Target, alkyl hydroperoxide reductase from the PVC group (possibly one domain of it): MKRLFTASLLILALPLLMPGAQGAEALEVGASMPKMDVEMKNVDGGMLTLEEIRGEKGTLVIFSCRHCPFVQKWQQRMVEIGNTYRKKDVGVVFINSNDPERFPEDRFESMQEQAEENGYHFPYVMDLTSAVAKAFGARRTPEAFLFNKDDELVYHGAIDDNLNHPDKVKKPFLRDALDALLKGETPPRQKTPSIGCSIKLR
Binder, the 80-residue starting minibinder: MEFIKSKYPLKKIKSVKKTTDEEGNPVYIVRFEDGSIAVFVEKKDKKGKPYYKTLYFYNPKYKLMMFYGSRRDPLYENLE

The two are predicted to dock like this:
């Protein structure tokens, strides 16, 4: 009977698709937050994990760096979001996953200067091995990942729809997702394309 | 106080003040020799093992002020 043997082959392929896709592709909406136990050096000089950073209402993770023109243009809006929503029970973290040997301009001291200059009231951590970026499938800076209170991905994408002109933003993607999350609603857009610098993975 | 050295391995502790939050959790106000301050809360995981969450950090040299909790707690707003 032809149907019995084809089903067995499909079952064997499923495990390869799930674990083998880790780190090569971005997390899908609904995926659990990975690498929550990885210690990362924060700009305050201390060690933090995503588990320690997570908030009661959810967690916002933005991959960032100092010497990325896209980050520089979105910097004020990203900081305003981070400083606003951390007060609303959302854990907030920016992560620099650039390998300092491949991109030495983004070394730890440069991150401290960036955080001070721009008034970060949330952690900015070094993913020194790029293990967190690989597990998220993050490829760009800035690239935002928003998780709900159950650590499930509800939004992945850009900050907003207008890199160059903050006064001309029509679709504040990340703010809309955060506001929906705080109301217990599904974000109006759960995935948007990201533009930015390539992460210099280790 | 091993957790403080684990969290800030390159900082020298100047003083540690222990207090409690409104829920009865232990709170540690740590002053470092470089003038920075960290505030931790001790909580227990589902297995009853203690873990430590940084609530607040201040470094006057960089004017770096970090809040890891969702709200300012009156216990650490008057650290000076």
């Amino acid at each position: 009977m032809k149907r019995l043997f084809t089903a067995s082959l499909l079952i064997l392929a499923l495990p390869l698709l799930m674990p083998g896709a880790q780190g090569a592709e971005a997390l899908e909406v609904g995926a659990s937050m990975p690498k929550m136990d990885v210690e990362m050096k924060n700009v305050d000089g201390g060690m933090l994990t995503l588990e320690e950073i997570r908030g009661e209402k959810g967690t916002l993770v933005i991959f960032s760096c100092r010497h990325c023109p896209f980050v520089q243009k979105w910097q004020q809006r990203m900081v305003e979001i981070g400083n606003t929503y951390r007060k609303k029970d959302v854990g907030v973290v920016f992560i620099n996953s650039n390998d300092p040997e491949r991109f030495p301009e983004d070394r730890f001291e440069s991150m401290q200067e960036q955080a001070e200059e721009n008034g970060y009231h949330f952690p900015y951590v070094m993913d020194l091995t790029s293990a967190v970026a690989k597990a998220f499938g993050a490829r760009r800076t800035p690239e935002a990942f928003l998780f709900n209170k159950d650590d499930e991905l509800v939004y992945h994408g850009a900050i907003d729809d207008n890199l160059n002109h903050p006064d001309k933003v029509k679709k504040p993607f990340l703010r809309d997702a955060l506001d929906a999350l705080l109301k217990g609603e599904t974000p109006p857009r759960q995935k948007t394309p990201s533009i930015g610098c390539s992460i210099k993975l280790r | 106080m091993e957790f403080i050295k684990s969290k800030y391995p390159l900082k020298k502790i100047k003083s540690v003040k222990k207090t409690t939050d409104e829920e009865g959790n232990p709170v540690y106000i740590v002053r470092f020799e470089d003038g920075s301050i960290a505030v931790f809360v001790e909580k227990k995981d589902k297995k009853g093992k203690p873990y430590y969450k940084t609530l607040y950090f201040y470094n006057p040299k960089y004017k770096l002020m970090m809040f890891y909790g969702s709200r300012r707690d009156p216990l650490y707003e008057n650290l000076e």

The binding site on the target centers on a strand-loop-strand stretch, K41 to L48, with D44 in its loop. Around it lie E52 on a helix, the R86 to G91 segment, A115 and E116 on another helix, and the Y120 to P123 loop. In the starting design, binder K7 pairs with target E52, Y8 and Y68 reach D44, L64 and M66 cover V43, and F67 sits against R86 and H121.

Nothing here has been measured: structures and effects alike are computed, and whether any design really binds is unknown. Each variant is compared with the parent sequence, meaning the best design up to that point.

## Y8F with F67L

What happens when the binder takes Y8F and F67L together? The pair is predicted to be harmful, so the parent sequence stays as it is. Y8, in a loop, hydrogen-bonds to target D44 and packs against D44, G45 and G46. F67, on a strand, packs on R86 and H121 and shares a backbone-backbone hydrogen bond with H121. The variant's own contacts cannot be read reliably. One substitution removes a hydroxyl and the other an aromatic ring; either loss may matter, and this pair cannot separate them.

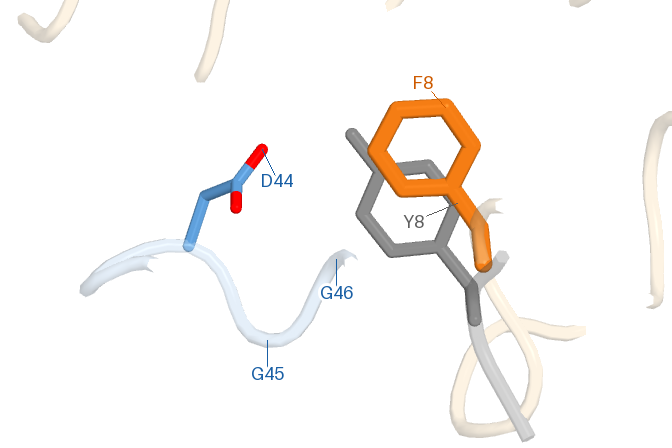
Close-up of Y8F, with the old side chain gray, the new one orange, and target residues D44, G45 and G46 blue. Throughout, dashed lines are the polar contacts of just the one model drawn; some don't hold up in repeat predictions, and the text doesn't count them.

## K7L with K53P

Do K7L and K53P, made together, raise or lower computed binding? Computed binding goes down, and the parent sequence is kept. K7, on a helix, forms a salt bridge with target E52 and a backbone-backbone hydrogen bond with M47. K53, on a strand, makes only marginal contact with E52 and R54. Leucine has no charge to offer E52, which probably contributes, though K53P could also be to blame. The model gives no dependable view of the new contacts.

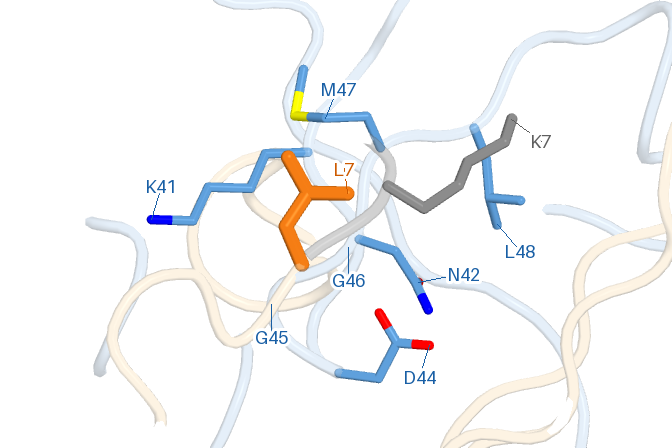
Close-up of K7L, laid onto the earlier design's pose, with target residues K41, N42, D44, G45, G46, M47 and L48.

## M65A with M66D

How does the binder fare with M65A and M66D on the same strand? This variant is computed to be unfavorable and is not carried forward. M66 packs on V43, Y120 and F122 of the target, while its neighbor M65 has only slight contact with Y120 and H121. A likely reason is that aspartate brings a charge to a largely nonpolar patch. M65A may add to the loss, and the variant's placement is too uncertain to show how.

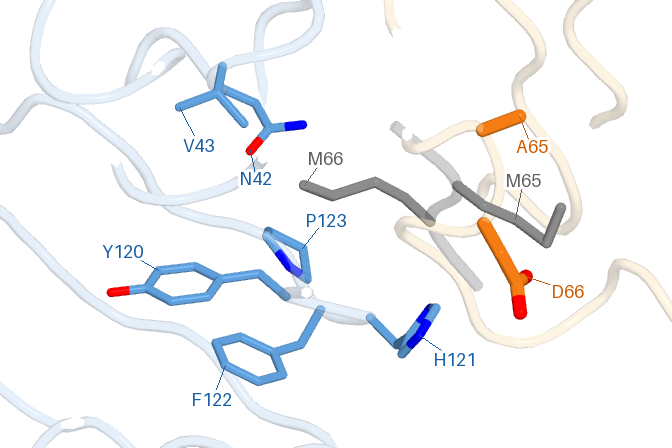
Close-up of M66D and M65A, with target residues N42, V43, Y120, H121, F122 and P123.

## L64E

What does L64E do by itself? It is predicted to be harmful, and since it is the only substitution, the effect belongs to it. L64 lies on a strand of the binder and packs on target V43 and D44. Glutamate gives up a nonpolar side chain and places a negative charge near D44, which is also negative; that repulsion is a reasonable inference, although the new contacts are not resolved. The parent sequence remains unchanged.

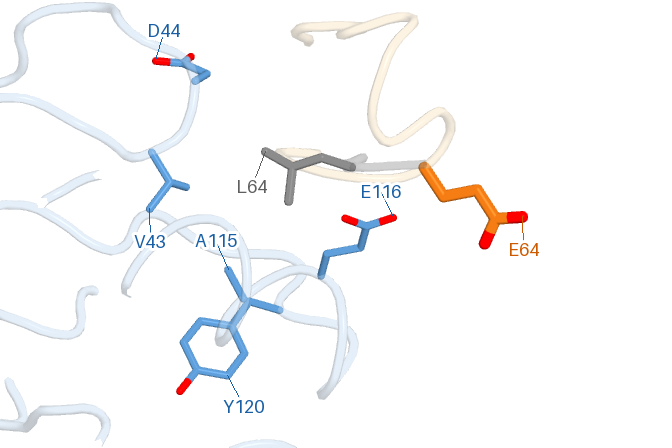
Close-up of L64E, with target residues V43, D44, A115, E116 and Y120.

## Y8R with F67W

Is the combination of Y8R and F67W favorable or unfavorable? It is computed to be unfavorable, leaving the parent sequence in place. Y8 touches D44, G45 and G46, and F67 touches R86 and H121. On charge alone, arginine might seem to suit D44, yet the variant loses ground. Arginine lacks tyrosine's aromatic ring, which may count for more here, but the larger F67W ring could equally be the problem. No trustworthy pose settles it.

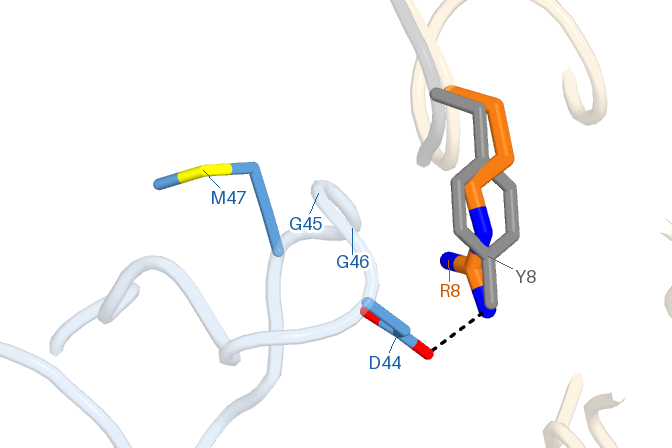
Close-up of Y8R, with target residues D44, G45, G46 and M47.

## S70F

What is the effect of S70F, a small polar residue exchanged for a large aromatic one? It is predicted to be harmless: computed binding stays about level, and the parent sequence is retained. S70 sits in a binder loop and packs on target D89. The contacts do not explain why so large a change in size matters so little, because phenylalanine's position is not predicted with confidence.

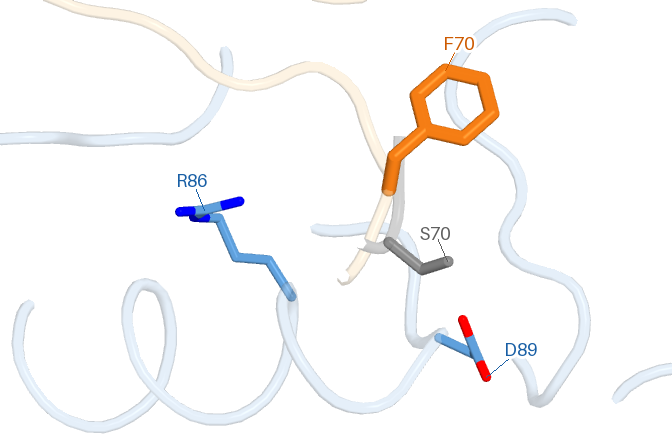
Close-up of S70F, with target residues R86 and D89.

## L64E with S70G

If L64E is paired with S70G, where does computed binding go? It goes down, so neither substitution is kept. L64 packs on V43 and D44, and S70 on D89. L64E is already unfavorable alone, and the same clash of negative charges near D44 probably applies. What S70G adds cannot be told from this pair, nor from the variant's unclear contacts.

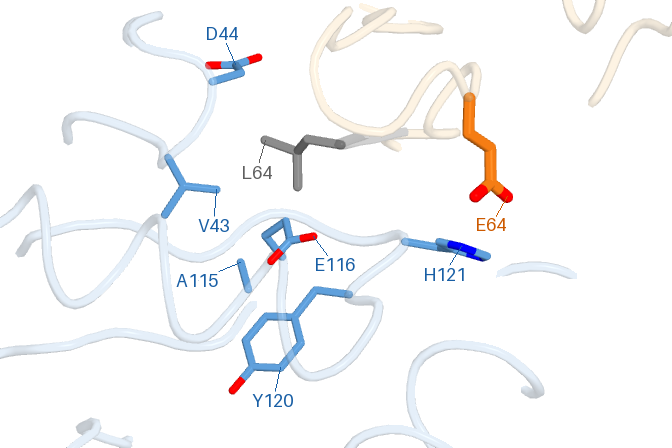
Close-up of L64E, laid onto the earlier design's pose, with target residues V43, D44, A115, E116, Y120 and H121.

## F67M with G69D

Does the binder gain or lose from F67M plus G69D? It loses, by prediction, and the parent sequence stands. F67 packs on R86 and H121 and pairs with H121 through the backbone; G69, in a loop, has no lasting contact with the target. Methionine is nonpolar like phenylalanine but has no aromatic ring, a plausible cause of the loss. G69D is not tested separately, and the variant's contacts are not clear.

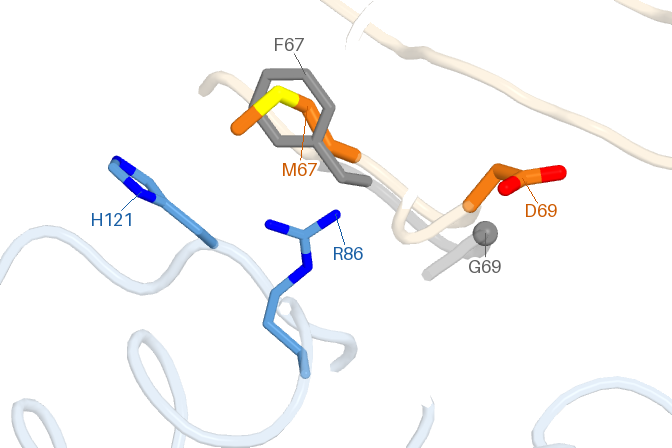
Close-up of F67M and G69D, with target residues R86 and H121.

## Y8D with F67L

What should be expected of Y8D together with F67L? The variant is predicted to be harmful and is set aside. Tyrosine at position 8 bonds to D44 and packs on D44, G45 and G46, whereas aspartate has no ring and would bring a second negative charge close to D44. That probably hurts. F67L again removes the ring beside R86 and H121, so the blame may be shared, and the modelled pose is too unsure to divide it.

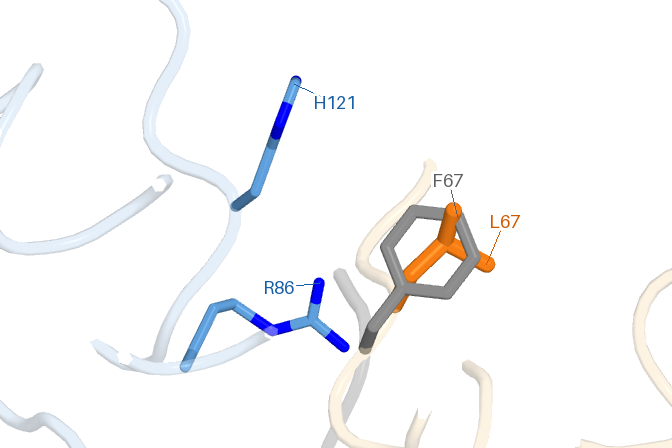
Close-up of F67L, with target residues R86 and H121.

## Y8E with Y62F

And Y8E alongside Y62F? Computed binding goes down once more, with the parent sequence unaltered. Y8 makes the contacts with D44, G45 and G46, while Y62, in another loop, packs on target E116. Glutamate at position 8 likely meets the same repulsion from D44 as any acid would. Y62F only removes a hydroxyl, but its share is unknown, as are the contacts the variant makes.

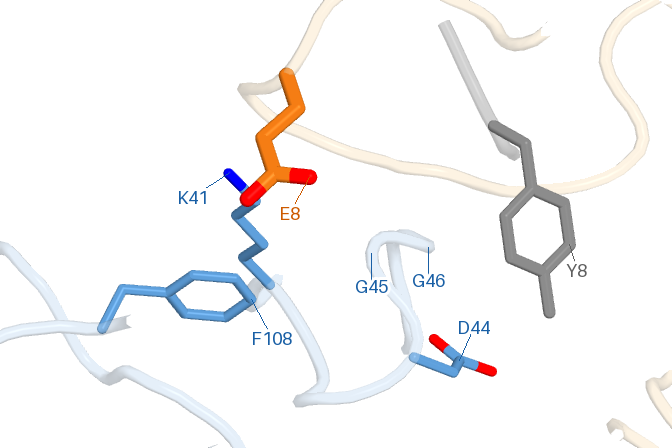
Close-up of Y8E, laid onto the earlier design's pose, with target residues K41, D44, G45, G46 and F108.

## Y8F with L10E

How does Y8F behave when it is joined by L10E? This pair is computed to be favorable, and both substitutions enter the parent sequence. F8 gives up the hydrogen bond to D44 but still packs on D44, G45 and G46. L10, a loop residue that hardly meets K41, becomes E10, which forms a salt bridge with it. Elsewhere, P9 now packs on M47, and M66 no longer packs on V43. The attraction between E10 and K41 may drive the gain, though the two substitutions are not separated.

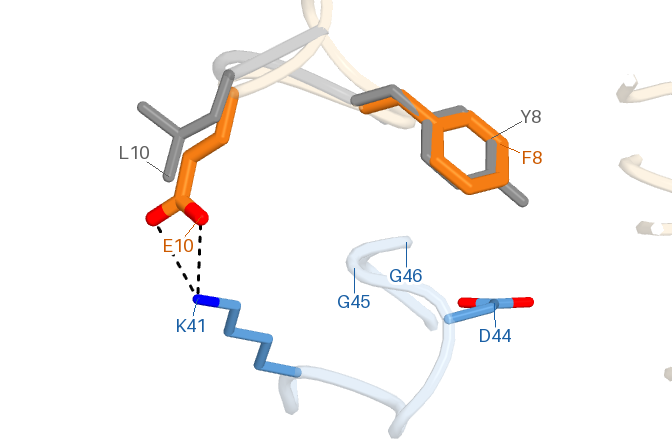
Close-up of Y8F and L10E, with target residues K41, D44, G45 and G46.

## E10A with F57Y

What follows from E10A and F57Y in this new parent sequence? The variant is predicted to be strongly harmful, and the parent sequence is kept. E10 holds the salt bridge with K41, and F57, on a strand, packs on D44. Alanine cannot carry the charge that pairs with K41, which may explain much of the drop. F57Y merely adds a hydroxyl, yet it cannot be cleared, since no reliable pose shows either new residue.

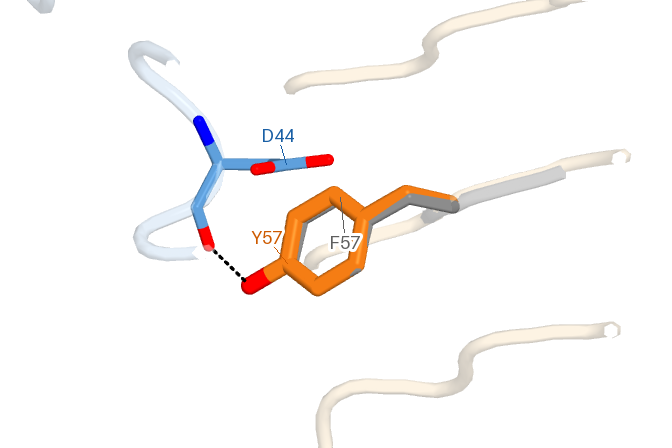
Close-up of F57Y, with target residue D44.

## M66I

Does M66I, a swap between two nonpolar residues, help or hurt? It is predicted to be helpful, and isoleucine joins the parent sequence. M66 packs on Y120 and F122; I66 packs on F122 and P123. One neighbor is exchanged for another, so the contacts alone do not account for the gain. They do fit the idea that this patch accepts a nonpolar side chain.

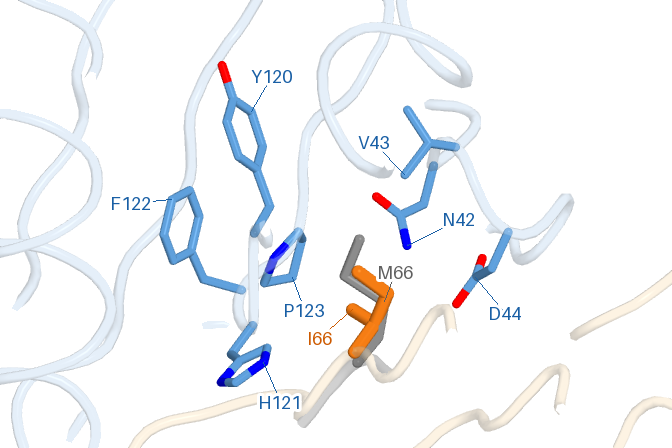
Close-up of M66I, with target residues N42, V43, D44, Y120, H121, F122 and P123.

## L64E with S70Q

What becomes of the binder with L64E and S70Q? Computed binding goes down by a large margin, and neither substitution is carried forward. In this parent sequence L64 packs on D44, and S70 on D89 and V90. A negative charge near D44 is again the likely trouble. S70Q may deepen the loss, but it is never tried alone, and the new contacts remain undefined.

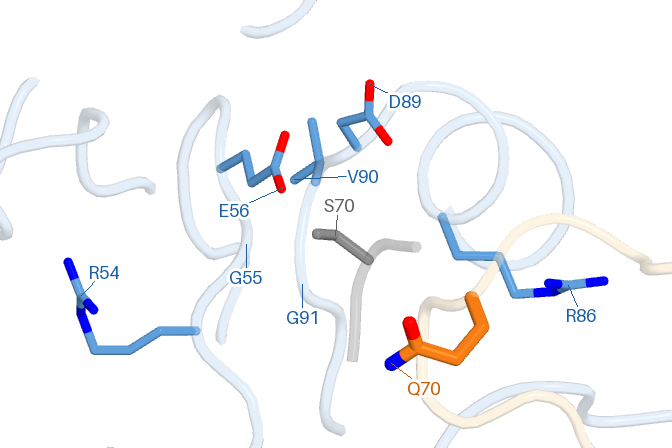
Close-up of S70Q, laid onto the earlier design's pose, with target residues R54, G55, E56, R86, D89, V90 and G91.

## Y62L with D73E

Finally, what do Y62L and D73E do as a pair? They are computed to be favorable, and both are adopted. L62 packs on E116 just as Y62 does, and position 73, in a loop, has no steady target contact before or after. The changed side chains therefore do not explain the gain. A new backbone-backbone hydrogen bond between binder R71 and target R86 may contribute.

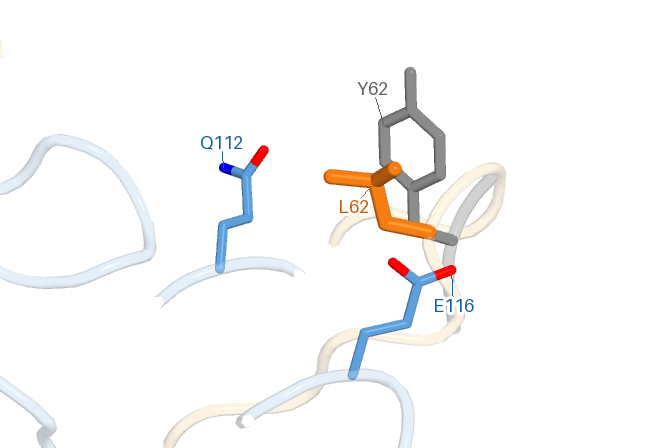
Close-up of Y62L, with target residues Q112 and E116.

## The final design and what the target wants

This last variant is the overall best, predicted to be far better than the start, and it carries Y8F, L10E, Y62L, M66I and D73E: MEFIKSKFPEKKIKSVKKTTDEEGNPVYIVRFEDGSIAVFVEKKDKKGKPYYKTLYFYNPKLKLMIFYGSRREPLYENLE

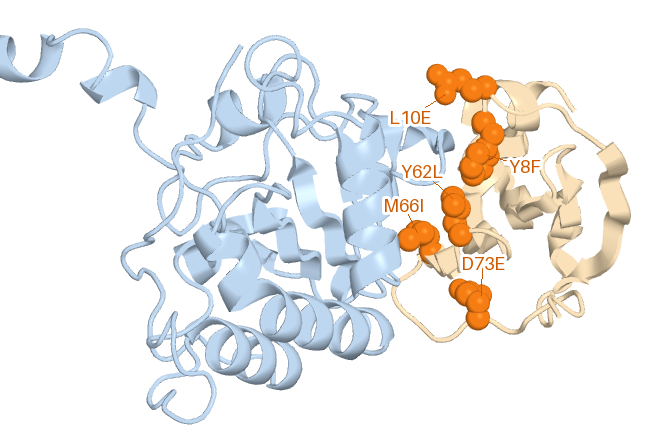
The whole final complex, target pale blue and binder pale orange, with the side chains that differ from the start as orange spheres.

What do the predictions favor? Around D44, they favor uncharged, mostly nonpolar side chains. Phenylalanine at position 8 works in the final design, while D, E and R there appear only in losing pairs. L64 is the clearer case, because L64E is harmful even alone. F57 also packs on D44, and Y68 hydrogen-bonds to N42 and D44; Y68 is never varied.

At the edges, opposite charges look useful: K7 facing E52, and E10 facing K41. Losing either coincides with a predicted drop, though always beside a second substitution.

Against F122 and P123, position 66 suits a nonpolar side chain. Isoleucine is favorable alone, and aspartate appears in a losing pair. Beside R86 and H121, phenylalanine at position 67 is the safest choice, since L, M and W all appear in losing variants, never alone.

Position 70 tolerates phenylalanine, while its G and Q variants are clouded by L64E. Position 62 accepts leucine against E116. One open question is R72, which lies close to K87 of like charge and is untested here.

Above all, the predictions advise against placing acids next to D44 or a charge on the nonpolar patch at F122.